Student: The target is the bacterial flagellar basal body rod protein FlgB: MTLFDKTIDTLSKSLDLHLLRQSVISDNIANAETPGFKARKVEFESELQRAVEANESGAMGPDVLSVEPNIVQDPHSEMGQDLNTVDMDREMAAMTKNEVQYSANTQMINKKFFFLKYAIGEGRN

The starting binder is a nanobody: QVQLVESGGGSVQAGGSLRLSCAASGNTSGIFLMGWFRQGPGKEREGVASITLQAGSTYYTDSVKGRFTISQDNAKNTIYLQMNSLKPEDTAMYFCAGVWRGRNGGRYEPSSLYWGRGTQVTVSS

Here is the predicted structure of the unmutated complex.
């Protein structure tokens, strides 16, 4: 396994985590008027960063592919009269931010794919 | 377990068009990134175009932007390269490449890289 493969694994994991976050945000938005609904958010960046840093420091740490997201109630949500905690402005902002981050990751993974050219001449055929 | 088979190569006059296909077969459920590389006479293999299969995000080397288009047929695990306004400099062996990741009990395995055997494109002046 080359260094390229490890980078691709990290970016691939990040894409999956952003898709999960998008799904949770979409659920919040779909339930903006559902009585009793509690908004949730997906957390993963700290755990992913720790896994990456452990690998770079030479420490034996978890594989980036083993990072598990936390899905928690949004601590910045306030409860309305219907016991619903969805804040539509915050959910729309989170959706936009998540879409930008996802797009940046797809650009990086495509670019890193082209980095393969340095190893291709030694390929196994 | 994955095989990639290219087709659509051939000879064409400068200014002409060709459409390459790359079909994946075998254990294809884990393929998430595919692309085209090429190797011209006396040159090293270089990236041409890539696509993330879930997002549809594309990336192109500068020398083909505006002339080549990569696309996919999700149902068939097939990608295409539409090559327009071909130049003699585009003469090369074109290779399909794919990145596969497995899942075991909900966890991703390290990625694997697969190559096709290539298809020749020759552009005469």

Where do they meet?

Tutor: Mostly on the helices of FlgB. Binder L33, F37, A97 and V99 gather around target F113, CDR2 hydrogen-bonds to target T106 and N110, and CDR3 makes polar contacts with target D9, S12 and D16. Numbering is sequential along each chain, not an antibody scheme. All structures and effects here come from computation, not experiment.

Student: The starting design is the current lead, then. What do R107P and E109Q in CDR3 do in the first round?

Tutor: Together they are predicted to be neutral, so the lead stays. R107 has no stable target contact, while the proline grazes target L65. E109 grazes that leucine, and the glutamine does not. Binder L113 also loses its packing on target L116. Neither charge appears essential.

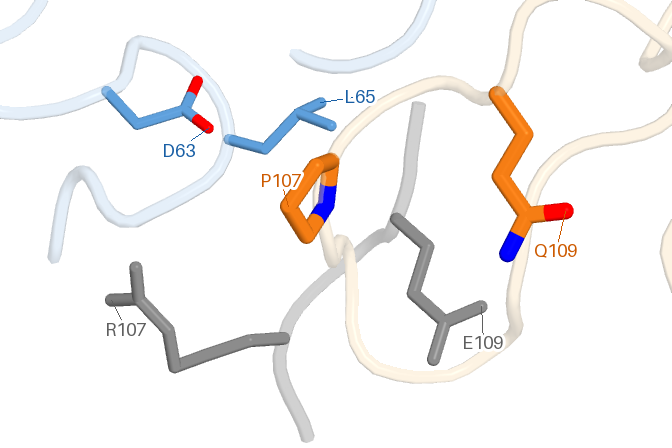
R107P and E109Q near target D63 and L65, with the old binder laid onto the new pose, old side chains gray, new ones orange and target residues blue. Each close-up shows one of several predicted models, with close polar atoms joined by dashes; the description keeps to bonds found in a majority of the models.

Student: What about S29F in CDR1?

Tutor: It is about level by the score and is not kept. Neither serine nor phenylalanine holds a contact with FlgB, so the ring apparently has nothing to pack against. Elsewhere, binder R45 loses contact with target I120.

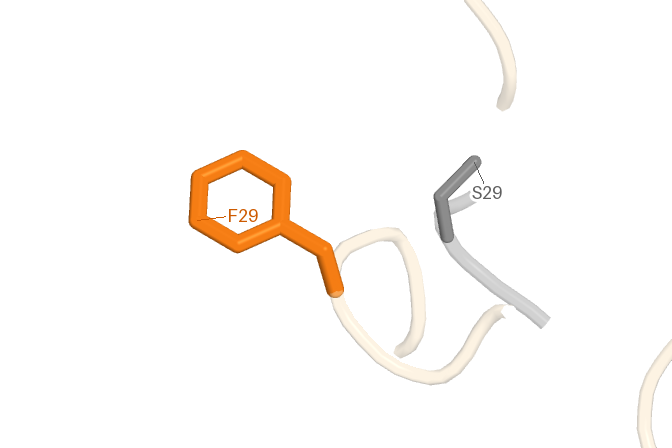
S29F, with no target residue near enough to draw.

Student: And L33F in CDR1 with T52V in CDR2?

Tutor: The pair is predicted to impair binding. In the lead, L33 rests on target F113, and T52 lightly touches target T106, I109 and N110. The variant cannot be placed reliably, so its contacts are unknown. A bulky ring or a lost hydroxyl could be responsible, but this round cannot separate them.

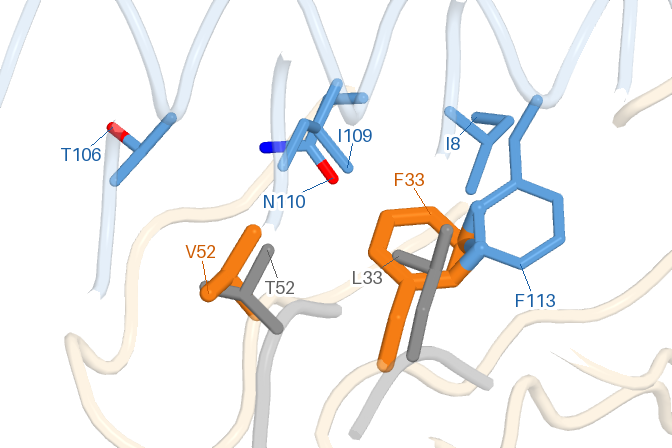
L33F and T52V with target T106, I109, N110 and F113.

Student: Suppose it is L33M instead, with G98S in CDR3?

Tutor: That combination is predicted to be neutral. Methionine keeps the contact with target F113 and also reaches target I109 and N110. However, serine loses the glycine's faint contact with F113, and binder R45 leaves target I120. Broader packing at one position brings no net gain here, and the lead stands.

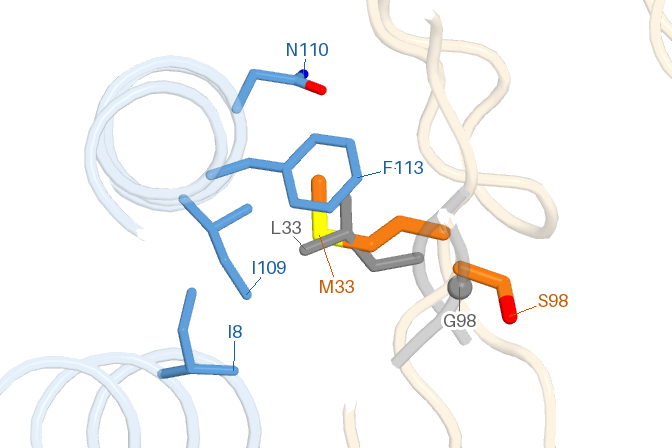
L33M and G98S with target I8, I109, N110 and F113.

Student: How does Q54R in CDR2 fare?

Tutor: It is neither superior nor inferior by the score, so it is left behind. Glutamine only brushes target L19, whereas arginine packs against it and forms a salt bridge with target D16. Binder P110 and L113 also gain contacts with target T2 and F4, respectively. The contacts do not explain why nothing improves.

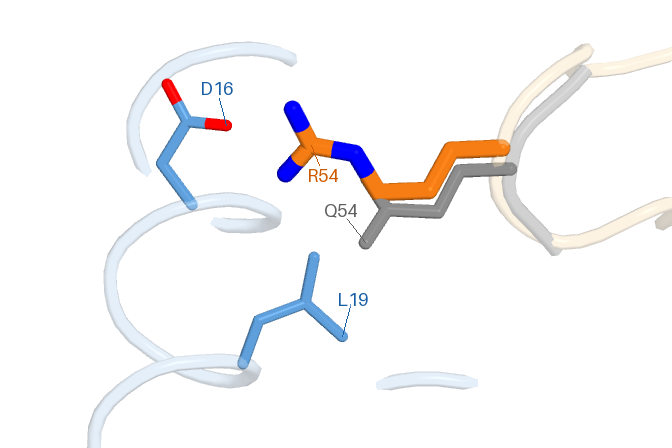
Q54R beside target D16 and L19.

Student: What happens with G35I, at the end of CDR1?

Tutor: It is predicted to be strongly deleterious. The glycine just touches target F113, and with isoleucine no dependable complex emerges. A branched side chain may take up room that the target's ring needs.

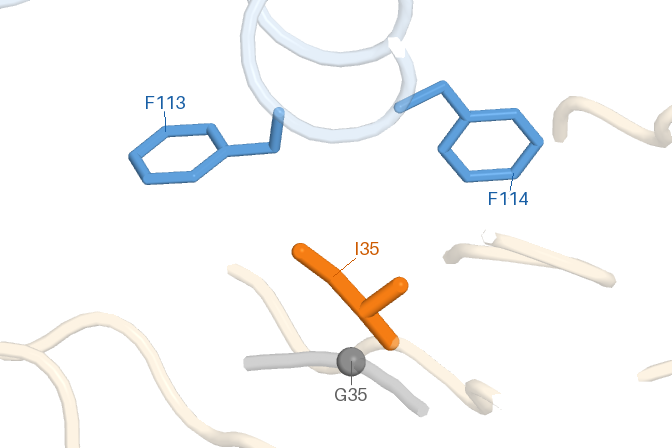
G35I with target F113 and F114.

Student: And an aromatic residue there, G35Y?

Tutor: That is also far inferior by the score, again without a trustworthy pose. Both aliphatic and aromatic replacements fare badly, which suggests there is little space beside target F113 or within the nanobody's own fold. Glycine stays.

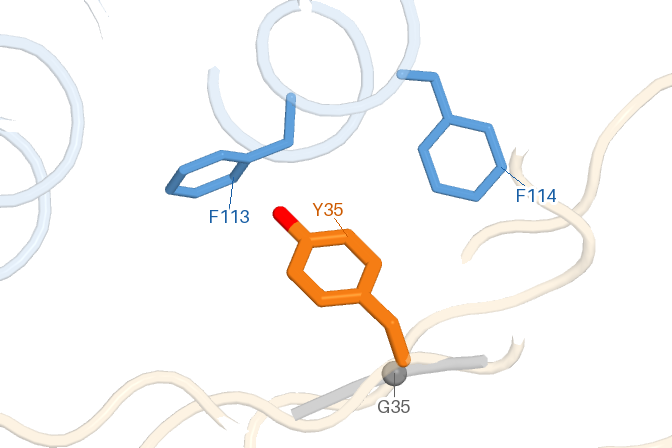
G35Y with target F113 and F114.

Student: What does S50G in CDR2 do?

Tutor: It is predicted to weaken binding. Serine hydrogen-bonds to target N110 and sits against target F113, while the glycine variant has no convincing placement. Removing the side chain probably costs both interactions and may loosen the backbone.

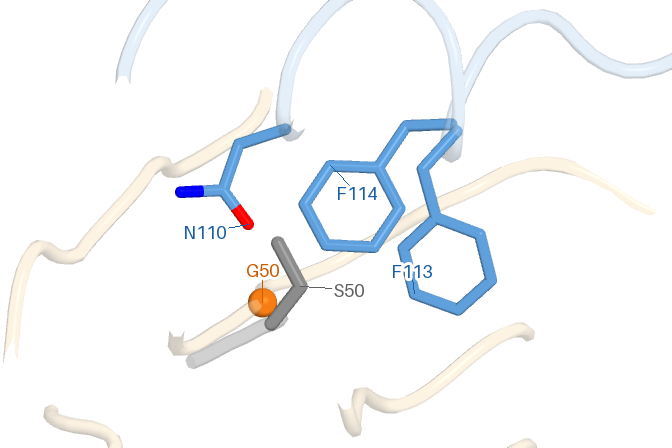
S50G with target N110, F113 and F114.

Student: What about G106Y in CDR3?

Tutor: It is predicted to improve binding, and this variant becomes the current lead. Glycine has no lasting contact, but tyrosine lies against target L17, L20 and P69 and makes a backbone hydrogen bond with target K13. Binder R103 also gains a salt bridge to target D16, binder Y108 pairs its backbone with that of target L65, and binder S50 reaches target F114. The ring plausibly covers a nonpolar patch and helps seat the whole loop.

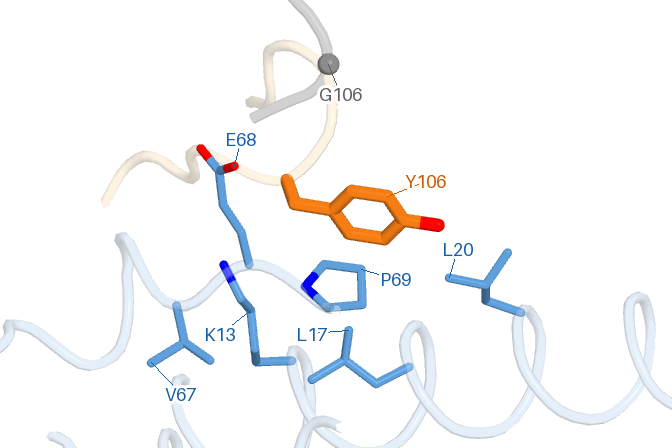
G106Y with target K13, L17, L20 and P69, the old binder laid onto the new pose.

Student: With Y106 carried forward, how does S57Y in CDR2 compare?

Tutor: It is inferior by the score. Serine's hydroxyl hydrogen-bonds to target T106 and N110. Tyrosine keeps a backbone bond to N110 but trades those side-chain bonds for packing on target S103 and T106. Binder W115 gains contact with target I120, while binder Y106 loses target L17. A short hydroxyl side chain seems to suit this polar spot better.

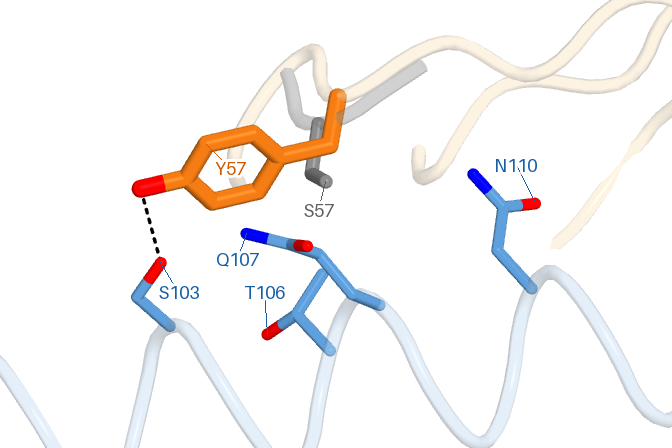
S57Y among target S103, T106, Q107 and N110.

Student: And S111D in CDR3?

Tutor: It is predicted to impair binding severely. Serine touches target F4 and hydrogen-bonds to target D9 through both side chain and backbone. Aspartate instead puts a negative charge next to D9. Binder Y106 also loses its packing on target L17, L20 and P69, so the repulsion may displace more of the loop.

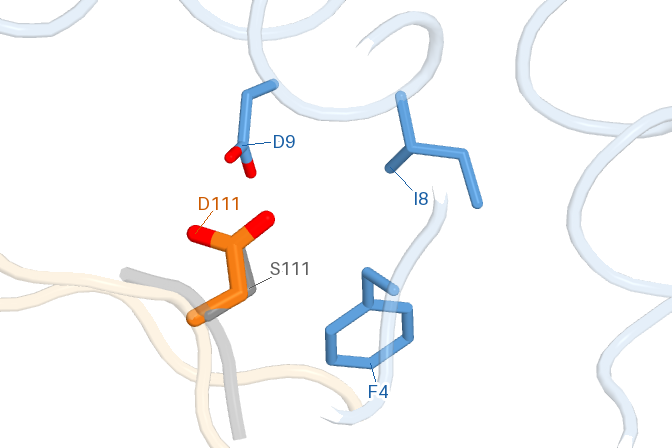
S111D near target F4, I8 and D9.

Student: What does Y108N do in the same loop?

Tutor: It is predicted to be neutral, and the lead keeps tyrosine. Asparagine gives up the ring's packing on target K13, D16 and L65 but preserves the hydrogen bond to D16 and the backbone pairing with L65. Elsewhere, binder W115 gains a bond to the backbone of target E122, and binder Y106 loses target L17. Hydrogen bonding may matter more than bulk at position 108.

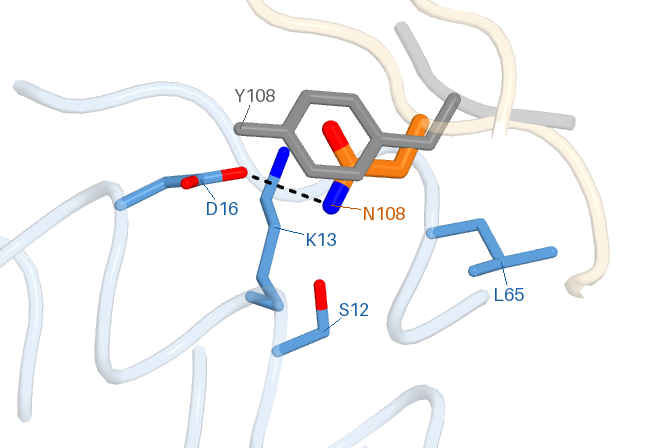
Y108N with target S12, K13, D16 and L65.

Student: How about Y59W in CDR2?

Tutor: That mutation is predicted to be deleterious. Both rings lie against target N110, K111 and F114, so the contacts offer no explanation. The larger indole may simply fit less comfortably.

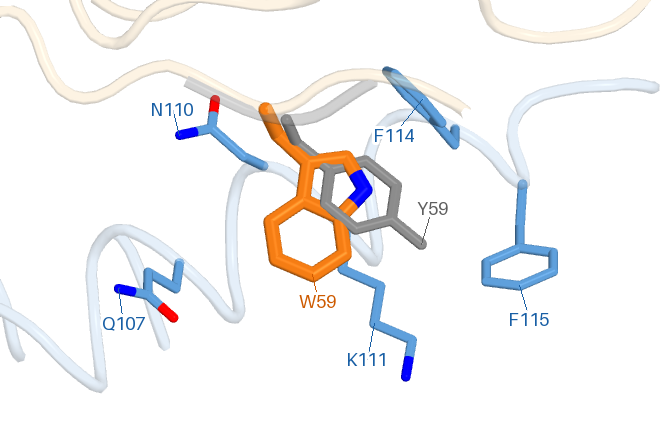
Y59W with target N110, K111 and F114.

Student: What if Y59H comes together with L33N in CDR1?

Tutor: The pair is predicted to be beneficial, and both mutations join the current lead. Histidine keeps tyrosine's partners, target N110, K111 and F114, and asparagine keeps leucine's, target I109 and F113. The gains lie elsewhere: binder S50 packs against target N110, binder T52 makes a backbone hydrogen bond with it, and binder R45 makes one with target K117. More compact or polar side chains may let this face settle closer, but neither mutation can be credited alone.

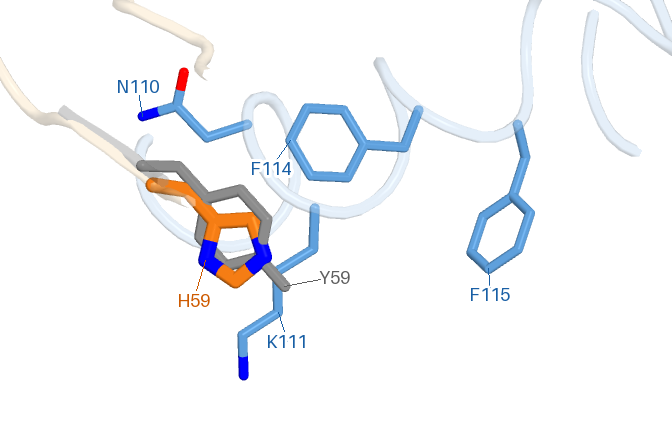
Y59H with target N110, K111, F114 and F115.

Student: On that lead, what is the effect of R101K in CDR3?

Tutor: It is predicted to weaken binding greatly. Arginine hydrogen-bonds to target S12 and forms a salt bridge with target D16, while the lysine variant yields no reliable pose. The charge is conserved, so arginine's reach and forked guanidinium group, able to engage both partners, probably matter.

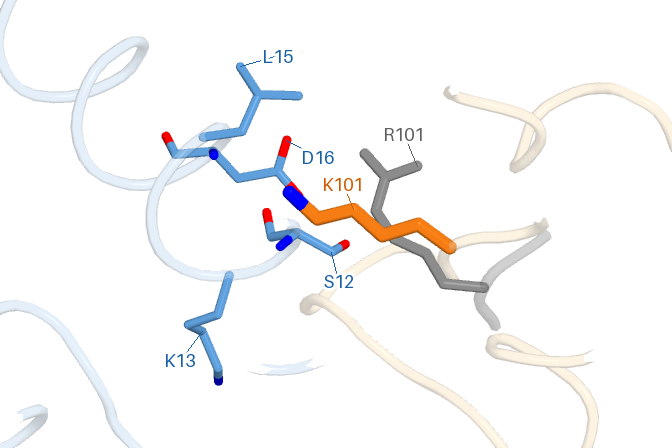
R101K laid onto the earlier design's pose, with target S12, K13, L15 and D16.

Student: And M34L in CDR1 with R103D in CDR3?

Tutor: That variant is far inferior by the score. Methionine and leucine both merely skim target F113, but R103's salt bridge to target D16 vanishes, and aspartate finds no stable partner. Binder R45 and S57 lose their bonds to target K117 and T106, respectively, and binder Y106 loses packing on D16. Charge reversal near an acidic residue is the likelier cause, though it is not tested alone.

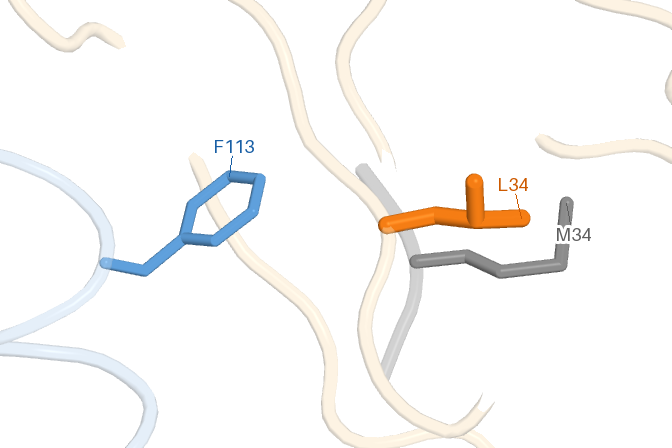
M34L beside target F113.

Student: What about A55V in CDR2?

Tutor: It is predicted to strengthen binding and is carried forward. Alanine contacts only target Y102, whereas valine also reaches target L19 and T106. Binder F37 gains packing on target K117, although binder Y106 loses it on target D16. The extra methyl groups seem to fill a small, largely nonpolar space between target helices.

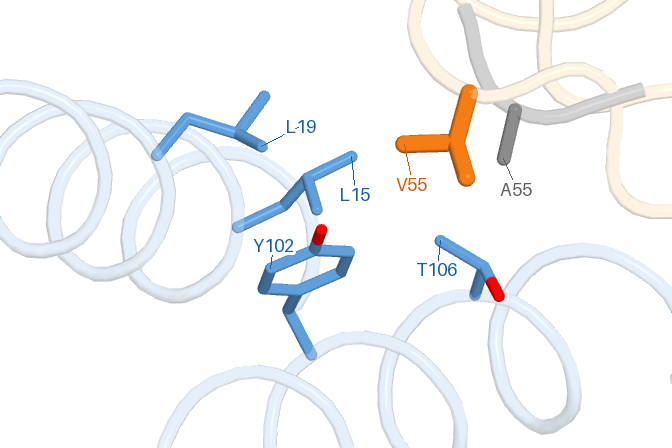
A55V with target L15, L19, Y102 and T106.

Student: Which design is best overall?

Tutor: The one carrying L33N, A55V, Y59H and G106Y. It is far superior to the start by the score, and its interface is predicted with confidence. Its sequence is: QVQLVESGGGSVQAGGSLRLSCAASGNTSGIFNMGWFRQGPGKEREGVASITLQVGSTHYTDSVKGRFTISQDNAKNTIYLQMNSLKPEDTAMYFCAGVWRGRNGYRYEPSSLYWGRGTQVTVSS

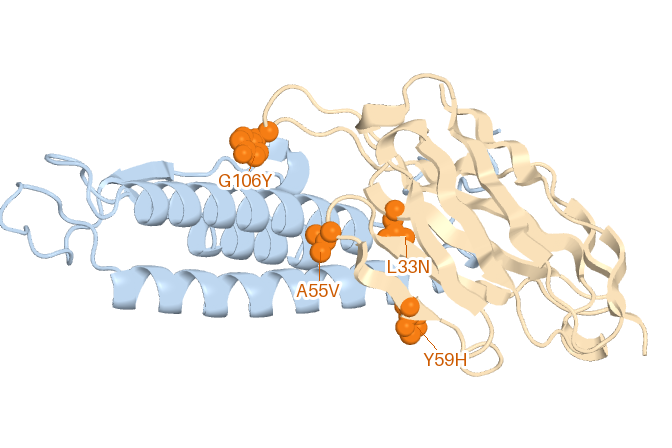
The whole final complex, with FlgB pale blue, the nanobody pale orange and the side chains that differ from the start as orange spheres.

Student: So what does this target want from a binder?

Tutor: Around target F113 and F114, the predictions favor a close fit built from binder F37, A97 and V99, with glycine at 35. Binder N33 and H59 are favored as a pair. Near target T106 and N110, small hydrogen-bonding residues such as binder S50, T52 and S57 fit well, with valine at 55 reaching target L19 and Y102.

In CDR3, the predictions favor arginine at 101, and probably at 103, facing target D16, and serine at 111 facing target D9. They also favor tyrosine at 106, which ends up against target E68 and P69, while position 108 accepts a smaller residue that keeps its hydrogen bonds. They argue against bulk at binder positions 35 and 57, glycine at 50, tryptophan at 59, lysine at 101, and acidic side chains near target D9 or, less certainly, D16.